# Side-chain replacements in a minibinder against isoleucine–tRNA ligase

The target, isoleucine–tRNA ligase from Eubacteriales (possibly a single domain of it): MVLGPEDVLVSTGKADGFVAATDNDTIVVLDTKLTPELIDEGFVRELISKVQTMRKEAGFEVSDHIALSYDGSAKIEEIFSRFGDEILSETLGETLTKGAVGYTKDWDVNKESVTLGVEKR

The starting 64-residue minibinder: GKEEEIRARIREYGDELEEVFGPDADKILKLLYKVISEVDPDGGPYRVYITNKNKLFVFKIFFN

The predicted pose of the binder on its target:
Amino acid sequence: MVLGPEDVLVSTGKADGFVAATDNDTIVVLDTKLTPELIDEGFVRELISKVQTMRKEAGFEVSDHIALSYDGSAKIEEIFSRFGDEILSETLGETLTKGAVGYTKDWDVNKESVTLGVEKR
Amino acid sequence: GKEEEIRARIREYGDELEEVFGPDADKILKLLYKVISEVDPDGGPYRVYITNKNKLFVFKIFFN
């Protein structure tokens, strides 16, 4: 490992997916080990963001409720199956169905393909 | 570029860190920048643990 001058002063080491820096009575540790839960959380956050963007693109009002539809890879199917209620709650979705209905758009979410659809209710 | 993007993301936590750690927040932000600079900026989410004077703060940071 080649270290620069900055690294020599502060870097305390890398081991098993951790990166740490320390000063006297302060320790900051970054855990870079991706767990299934962290990966899933990433998908949920991205999907909510995409739906919120699509609500704005379709001209919906902030308080409008929607019907949400999706068609995607096996991973996307799993995420909607396990976390559908959270996604609906955050996007004012009343229903969640497989397919592509209403205002639809194709997305690449963490290297997974998905078509999302939003329809005002 | 990337350095500015990383600093901007870290500053989003600045008020919260100041609330928890007070005047030590600036030092903590510098240490946080150091560890984040060692990882893939396209990666994550990463879990961050901060201890200072018997206080612990844990959060997740997303780059995008």

The site centered on two target strands, Val19–Asp23 and Thr26–Asp31, beside a helix carrying Leu38 and Glu41. The binder's first strand paired with the target's backbone at Ile27, Val29 and Asp31. Its second helix lay across the face of the sheet, and its second strand reached the target helix.

All structures and statements about binding here come from computation, not experiment. Each trial was made on the best design so far, called the template, and compared with it.

## Trial 1: p.Ile50Trp + p.Lys60Phe + p.Ile61Gln

In the binder, Ile50 rested on target Val28, Lys60 lay against target Leu38 and formed a salt bridge with Glu41, and Ile61 had no lasting contact. The variant scored below the template and could not be placed reliably. A bulky indole and the lost charge were both plausible causes.

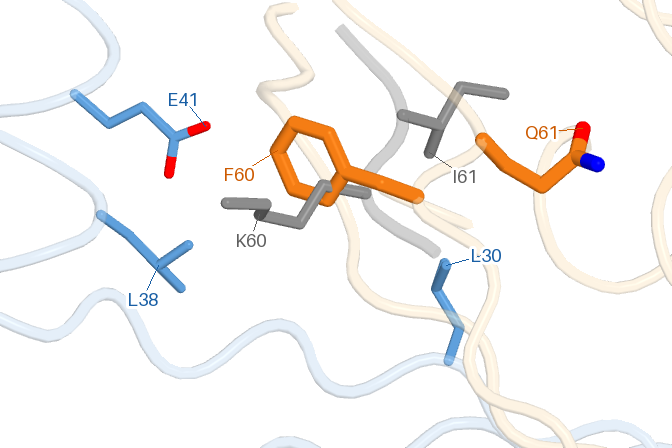
p.Lys60Phe and p.Ile61Gln are overlaid on the template's pose near target Leu30, Leu38 and Glu41, with old side chains gray, new ones orange and target residues blue. Dashes in these pictures mark polar contacts in a single prediction; a bond that most other predictions lack is treated as absent in the text.

## Trial 2: p.Arg47Tyr

Binder Arg47 made a backbone hydrogen bond with target Asp31 and leaned on target Leu38. Predicted binding was essentially unchanged, and the template stayed. Tyrosine preserved both contacts, suggesting that the positive charge was dispensable, although binder Lys27 and Lys60 lost some of theirs.

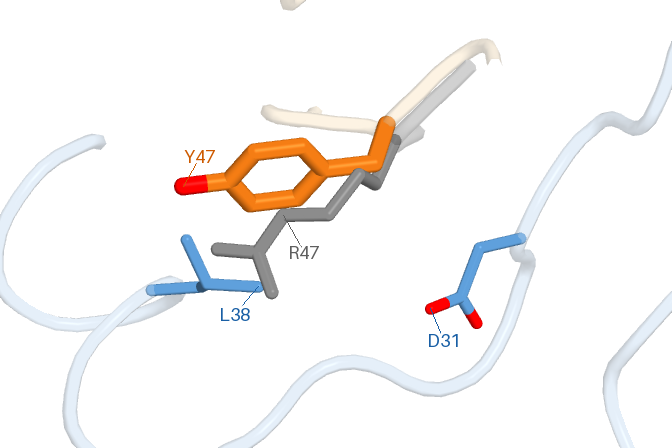
p.Arg47Tyr is shown beside target Asp31 and Leu38.

## Trial 3: p.Arg47Tyr + p.Asn52Ser + p.Phe63Leu

The same tyrosine was combined with replacements at binder Asn52, hydrogen-bonded to target Thr26, and Phe63, which made no consistent contact. This combination outperformed the template in silico and took its place.

Tyr47 behaved as before and Leu63 stayed clear of the target. Ser52 kept the hydrogen bond and also nestled against Thr26, while binder Lys53 lost its backbone bond to target Asp25. Because tyrosine alone had been neutral, the gain probably involved one or both of the other replacements.

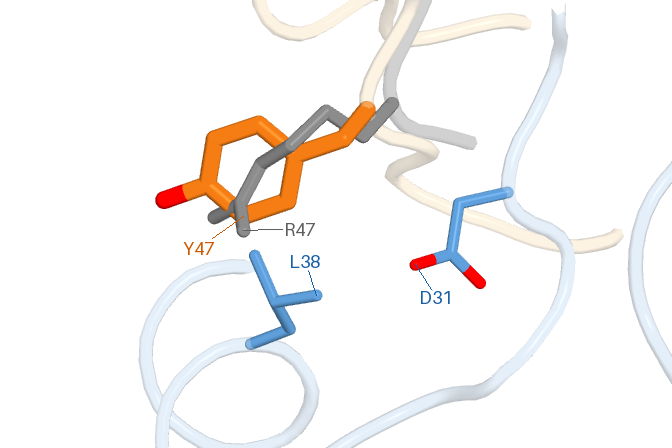
p.Arg47Tyr is shown in this variant with target Asp31 and Leu38.

## Trial 4: p.Val48Ala + p.Lys53Ser

Binder Val48 grazed target Val28, Val29 and Leu30, and Lys53 lay against target Asp25. The pair was inferior by the score, with no dependable binding mode. Alanine may have left a hollow over the sheet, or serine may have removed a useful charge near the aspartate.

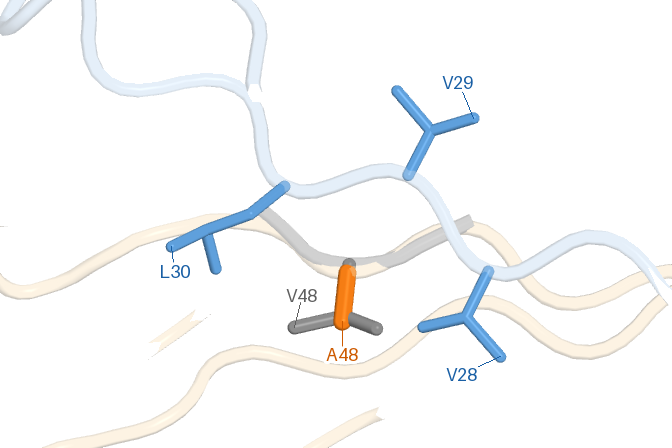
p.Val48Ala is overlaid on the template's pose by target Val28, Val29 and Leu30.

## Trial 5: p.Phe57Leu

Phe57, on the binder's second strand, had no regular contact with the target. The variant scored level with the template and was not kept. Leucine also stayed out of the interface, and a few added contacts elsewhere brought no evident benefit.

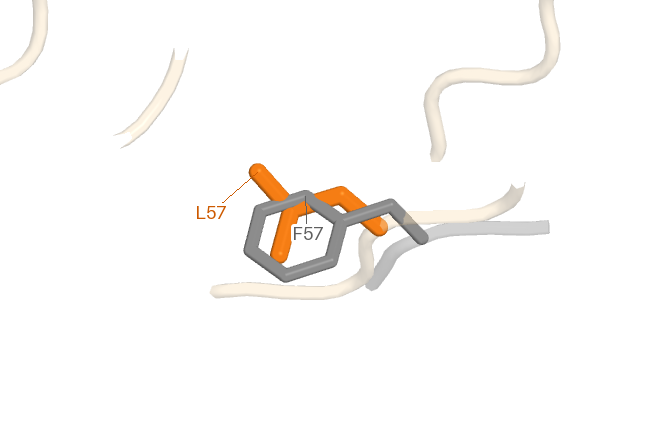
p.Phe57Leu is shown, with no target residue near enough to draw.

## Trial 6: p.Lys27Leu + p.Pro45Arg + p.Tyr49His

Binder Lys27 touched target Asp23, formed a salt bridge with Asp25 and hydrogen-bonded to Thr26. Binder Pro45 sat on target Leu38, and Tyr49 paired its backbone with target Val29. Predicted binding was sharply reduced, and the docking became uncertain. Leucine could supply neither of the lysine's polar bonds, a likely cost, though the other replacements may have contributed.

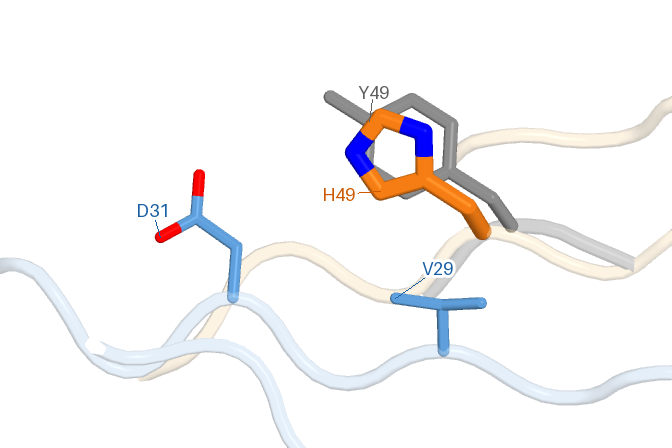
p.Tyr49His is shown near target Val29 and Asp31.

## Trial 7: p.Leu31Phe

Binder Leu31 sat among target Ala21, Thr22, Asp23, Thr26 and Val28. Phenylalanine was expected to hurt, and no convincing complex emerged. The rigid ring was probably too large for this shallow hollow.

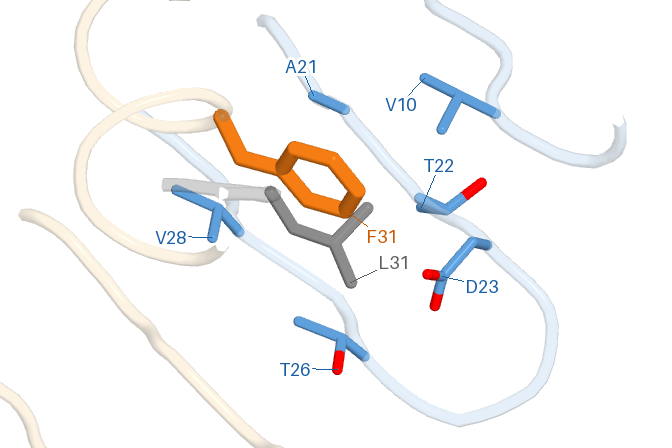
p.Leu31Phe is shown among target Val10, Ala21, Thr22, Asp23, Thr26 and Val28.

## Trial 8: p.Leu31Gln + p.Leu32Phe + p.Val35Trp

Along with Leu31, this trial changed binder Leu32, which brushed target Val28, and Val35, which covered target Val19, Ala20, Ala21 and Leu30. The variant fell far below the template's score and had no well-defined placement. A polar amide and two aromatic rings presumably disrupted the close aliphatic fit between helix and sheet.

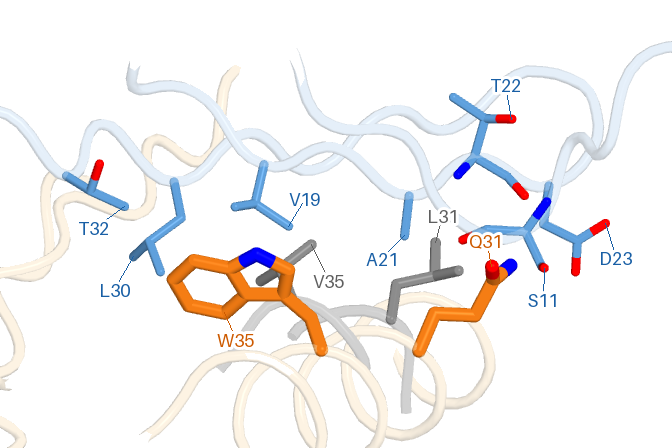
p.Val35Trp and p.Leu31Gln are overlaid on the template's pose near target Val19, Ala21, Thr22, Asp23 and Leu30.

## Trial 9: p.Ile50Ser

Binder Ile50 lay on target Val28. With serine, the design underperformed badly in silico and its position was unresolved. A small hydroxyl side chain probably left the valine poorly covered. Together with the earlier tryptophan variant, this suggested a need for a medium-sized hydrophobe.

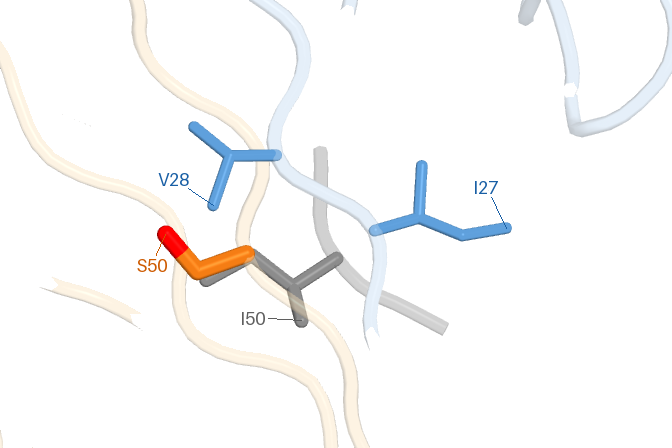
p.Ile50Ser is shown beside target Ile27 and Val28.

## Trial 10: p.Leu56Ile

Leu56, on the binder's second strand, made no persistent target contact. Predicted binding was improved, and the variant became the template.

Ile56 did not engage the target either. Elsewhere, binder Lys53 regained its backbone bond to target Asp25, and binder Val39 and Tyr46 reached target Val19 and Leu34, respectively, while Glu38 and Lys60 of the binder lost some packing. Beta-branched isoleucine favors strands and may have steadied the binder's sheet, but the contacts did not establish a cause.

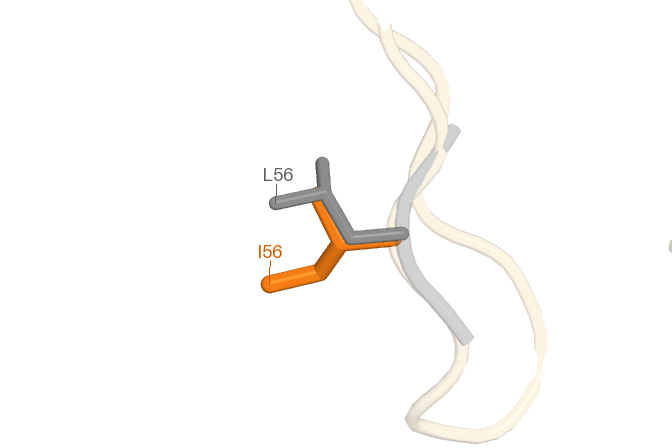
p.Leu56Ile is shown, with the target too distant to appear.

## Trial 11: p.Val48Tyr

Binder Val48 made only glancing contact with target Val28, Val29 and Leu30. Tyrosine was greatly inferior by the score and gave no credible pose. The space beside the paired strands probably could not hold a ring.

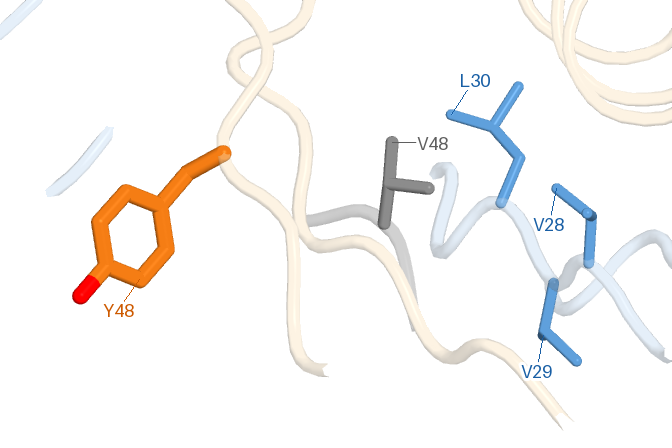
p.Val48Tyr is overlaid on the template's pose by target Val28, Val29 and Leu30.

## Trial 12: p.Leu31Gln + p.Glu38Val

Binder Leu31 now touched target Leu9 as well as its earlier partners, while binder Glu38 skimmed target Val10, Ser11 and Val19. These replacements were expected to hurt severely, and the binder could not be positioned with confidence. Burying an amide at position 31 was the likelier problem, although glutamine was never tested alone.

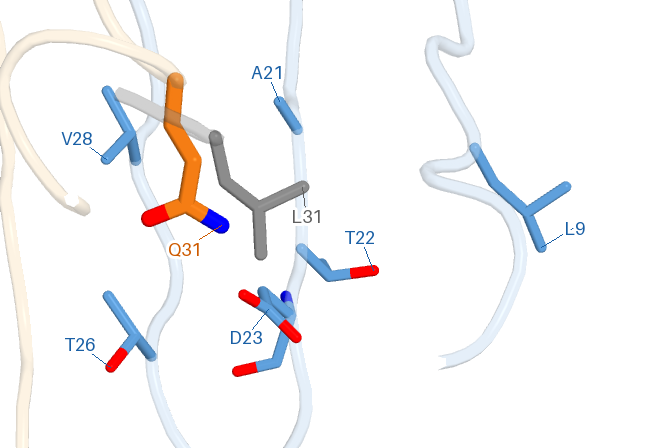
p.Leu31Gln is shown among target Leu9, Ala21, Thr22, Asp23, Thr26 and Val28.

## Trial 13: p.Tyr47Leu + p.Lys53Asp + p.Lys60Arg

Binder Tyr47 bonded to the backbone of target Asp31 and touched target Leu38. Binder Lys53 lay against target Asp25 with a backbone bond, and Lys60 formed the salt bridge to target Glu41. The variant scored far below the template, without a trustworthy arrangement. Repulsion between the new aspartate and Asp25 was one plausible explanation.

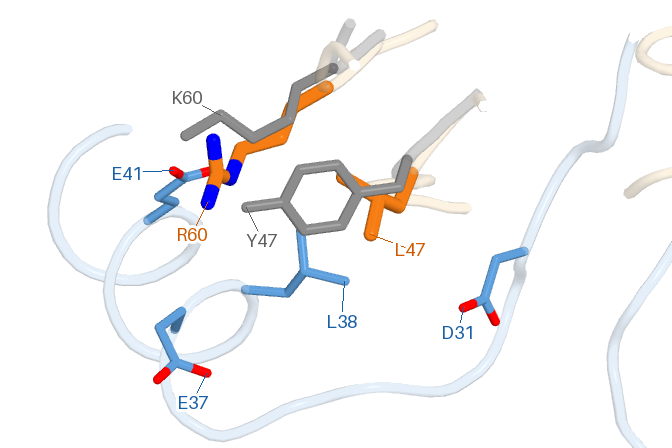
p.Tyr47Leu and p.Lys60Arg are shown near target Asp31, Glu37, Leu38 and Glu41.

## Trial 14: p.Leu31Ile

Binder Leu31, in its hollow between target Leu9, Ala21–Asp23, Thr26 and Val28, was exchanged for its isomer. Predicted binding was greatly reduced. Isoleucine kept Ala21, Thr26 and Val28 but no longer reached Leu9, Thr22 or Asp23. Considering the phenylalanine and glutamine variants too, the site seemed to select leucine's shape as well as its hydrophobicity.

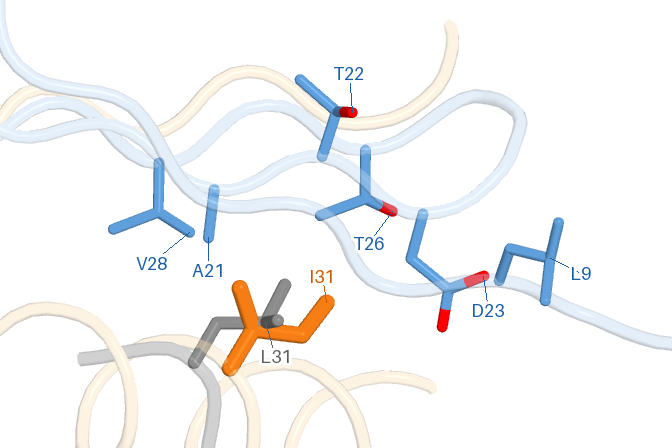
p.Leu31Ile is shown with target Leu9, Ala21, Thr22, Asp23, Thr26 and Val28.

## Trial 15: p.Lys60Gln

Binder Lys60 was ion-paired with target Glu41. The glutamine variant underperformed by a wide margin in silico. Gln60 settled against target Gly42, and neighboring contacts rearranged, with binder Pro45 leaving target Leu38. The salt bridge had probably helped anchor this side of the interface.

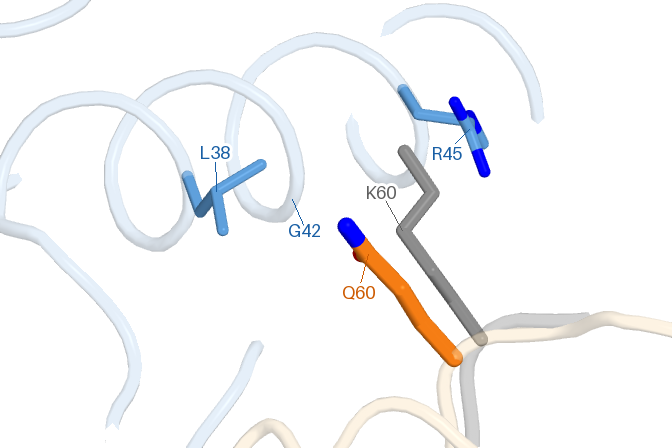
p.Lys60Gln is shown near target Leu38, Gly42 and Arg45, with the old binder overlaid on the new pose.

## Trial 16: p.Ile36Leu

Ile36, in the binder's second helix, only just reached target Leu30. Leucine scored far lower and left the binding mode in doubt. So slight a contact did not explain the loss, which may have reflected packing within the binder.

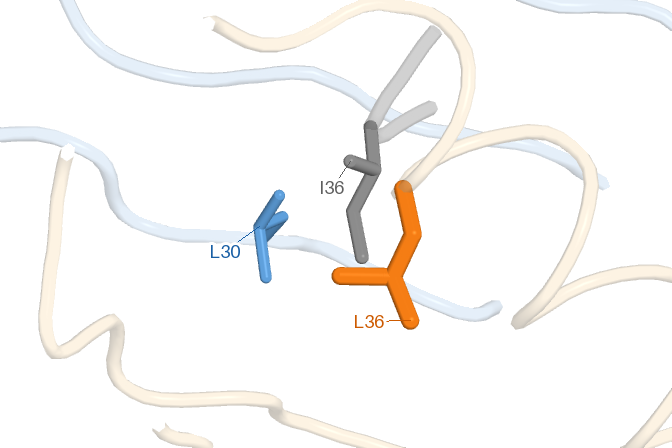
p.Ile36Leu is shown next to target Leu30.

## Trial 17: p.Pro45Leu + p.Thr51Ser

Binder Pro45 rested on target Leu38 and Glu41, and Thr51 made a backbone bond with target Ile27. The variant was far superior by the score and was adopted as the template.

Ser51 kept that bond. Leu45 extended along the target helix to Gly42 and Arg45 and formed a backbone hydrogen bond with target Leu38. Binder Arg9 gained a salt bridge to target Glu46, while binder Val39 and Tyr46 lost some packing. Leucine offers more nonpolar reach and the backbone NH that proline lacks, making it the likelier contributor, though it was not tested separately.

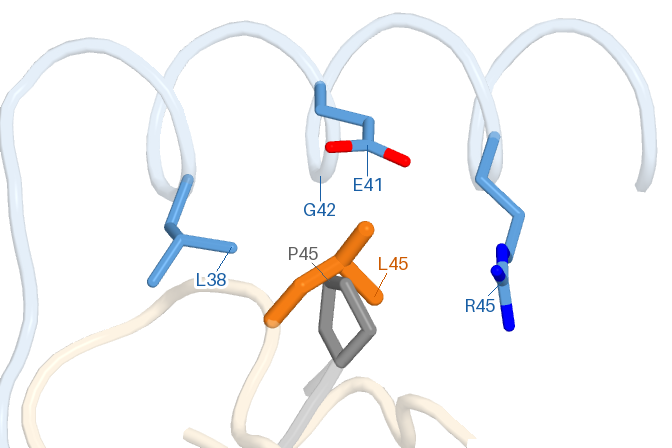
p.Pro45Leu is shown against target Leu38, Glu41, Gly42 and Arg45.

## Trial 18: p.Ile36Lys + p.Phe62Leu

Binder Ile36 brushed target Leu30, and Phe62 covered target Gly42, Glu46 and Asn110. Predicted binding was strongly reduced. Lys36 made no stable contact, and Leu62 retained only Glu46. The backbone bonds from binder Gly43 to target Asn110 and binder Leu45 to target Leu38 also disappeared. Losing the flat ring over glycine may have mattered, but position 36 had already proved sensitive.

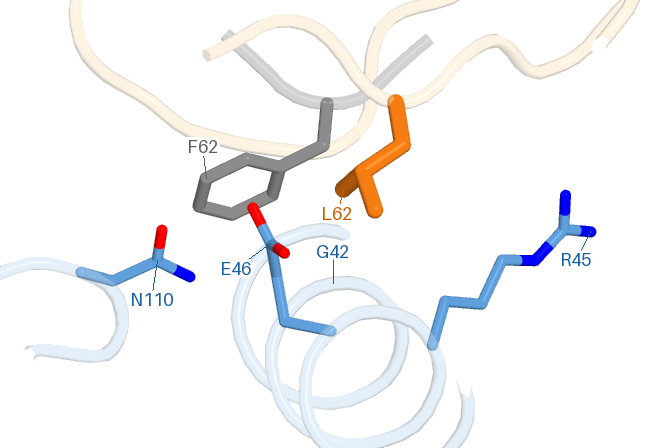
p.Phe62Leu is shown near target Gly42, Arg45, Glu46 and Asn110.

## Trial 19: p.Leu32Ile + p.Val48Ile

Binder Leu32 sat against target Val28, and Val48 lightly touched target Val28, Val29 and Leu30. The variant scored about even with the template, which was retained. Ile48 pressed more firmly on Leu30, whereas Ile32 loosened from Val28 and binder Lys53 lost its backbone bond. These small changes may have offset one another.

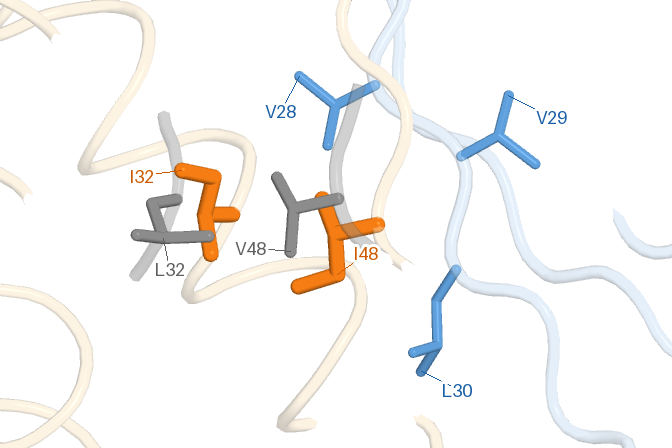
p.Val48Ile and p.Leu32Ile are shown by target Val28, Val29 and Leu30.

## The final design and what the predictions favored

The best design came from trial 17 and carried p.Pro45Leu + p.Arg47Tyr + p.Thr51Ser + p.Asn52Ser + p.Leu56Ile + p.Phe63Leu. It scored far above the start, with a confidently modelled interface.

Its sequence: GKEEEIRARIREYGDELEEVFGPDADKILKLLYKVISEVDPDGGLYYVYISSKNKIFVFKIFLN

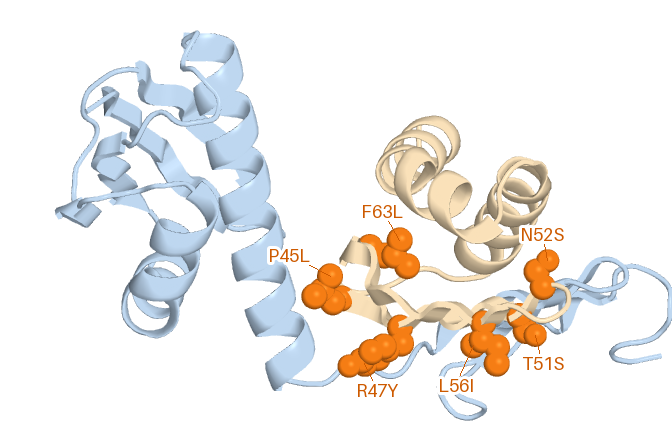
The whole final complex is shown with the target pale blue, the binder pale orange and side chains differing from the start as orange spheres.

The predictions favored a binder strand paired through its backbone with target Ile27, Val29 and Asp31, and closely fitted aliphatic side chains over the sheet. In the binder, that meant leucine specifically at 31, isoleucine at 36 and 50, and valine or isoleucine at 48, with Val35 retained alongside. Against the target helix, the best model placed binder Leu45 and Phe62, both over Gly42.

Positive charges suited the acidic rim. The clearest case was binder Lys60 facing target Glu41, with binder Lys27 and Lys53 near target Asp25 and binder Arg9 near target Glu46 less directly supported. The predictions argued against aromatic bulk at binder positions 31 and 48, polar side chains in the hydrophobic patch, and neutralizing or reversing the rim's lysines.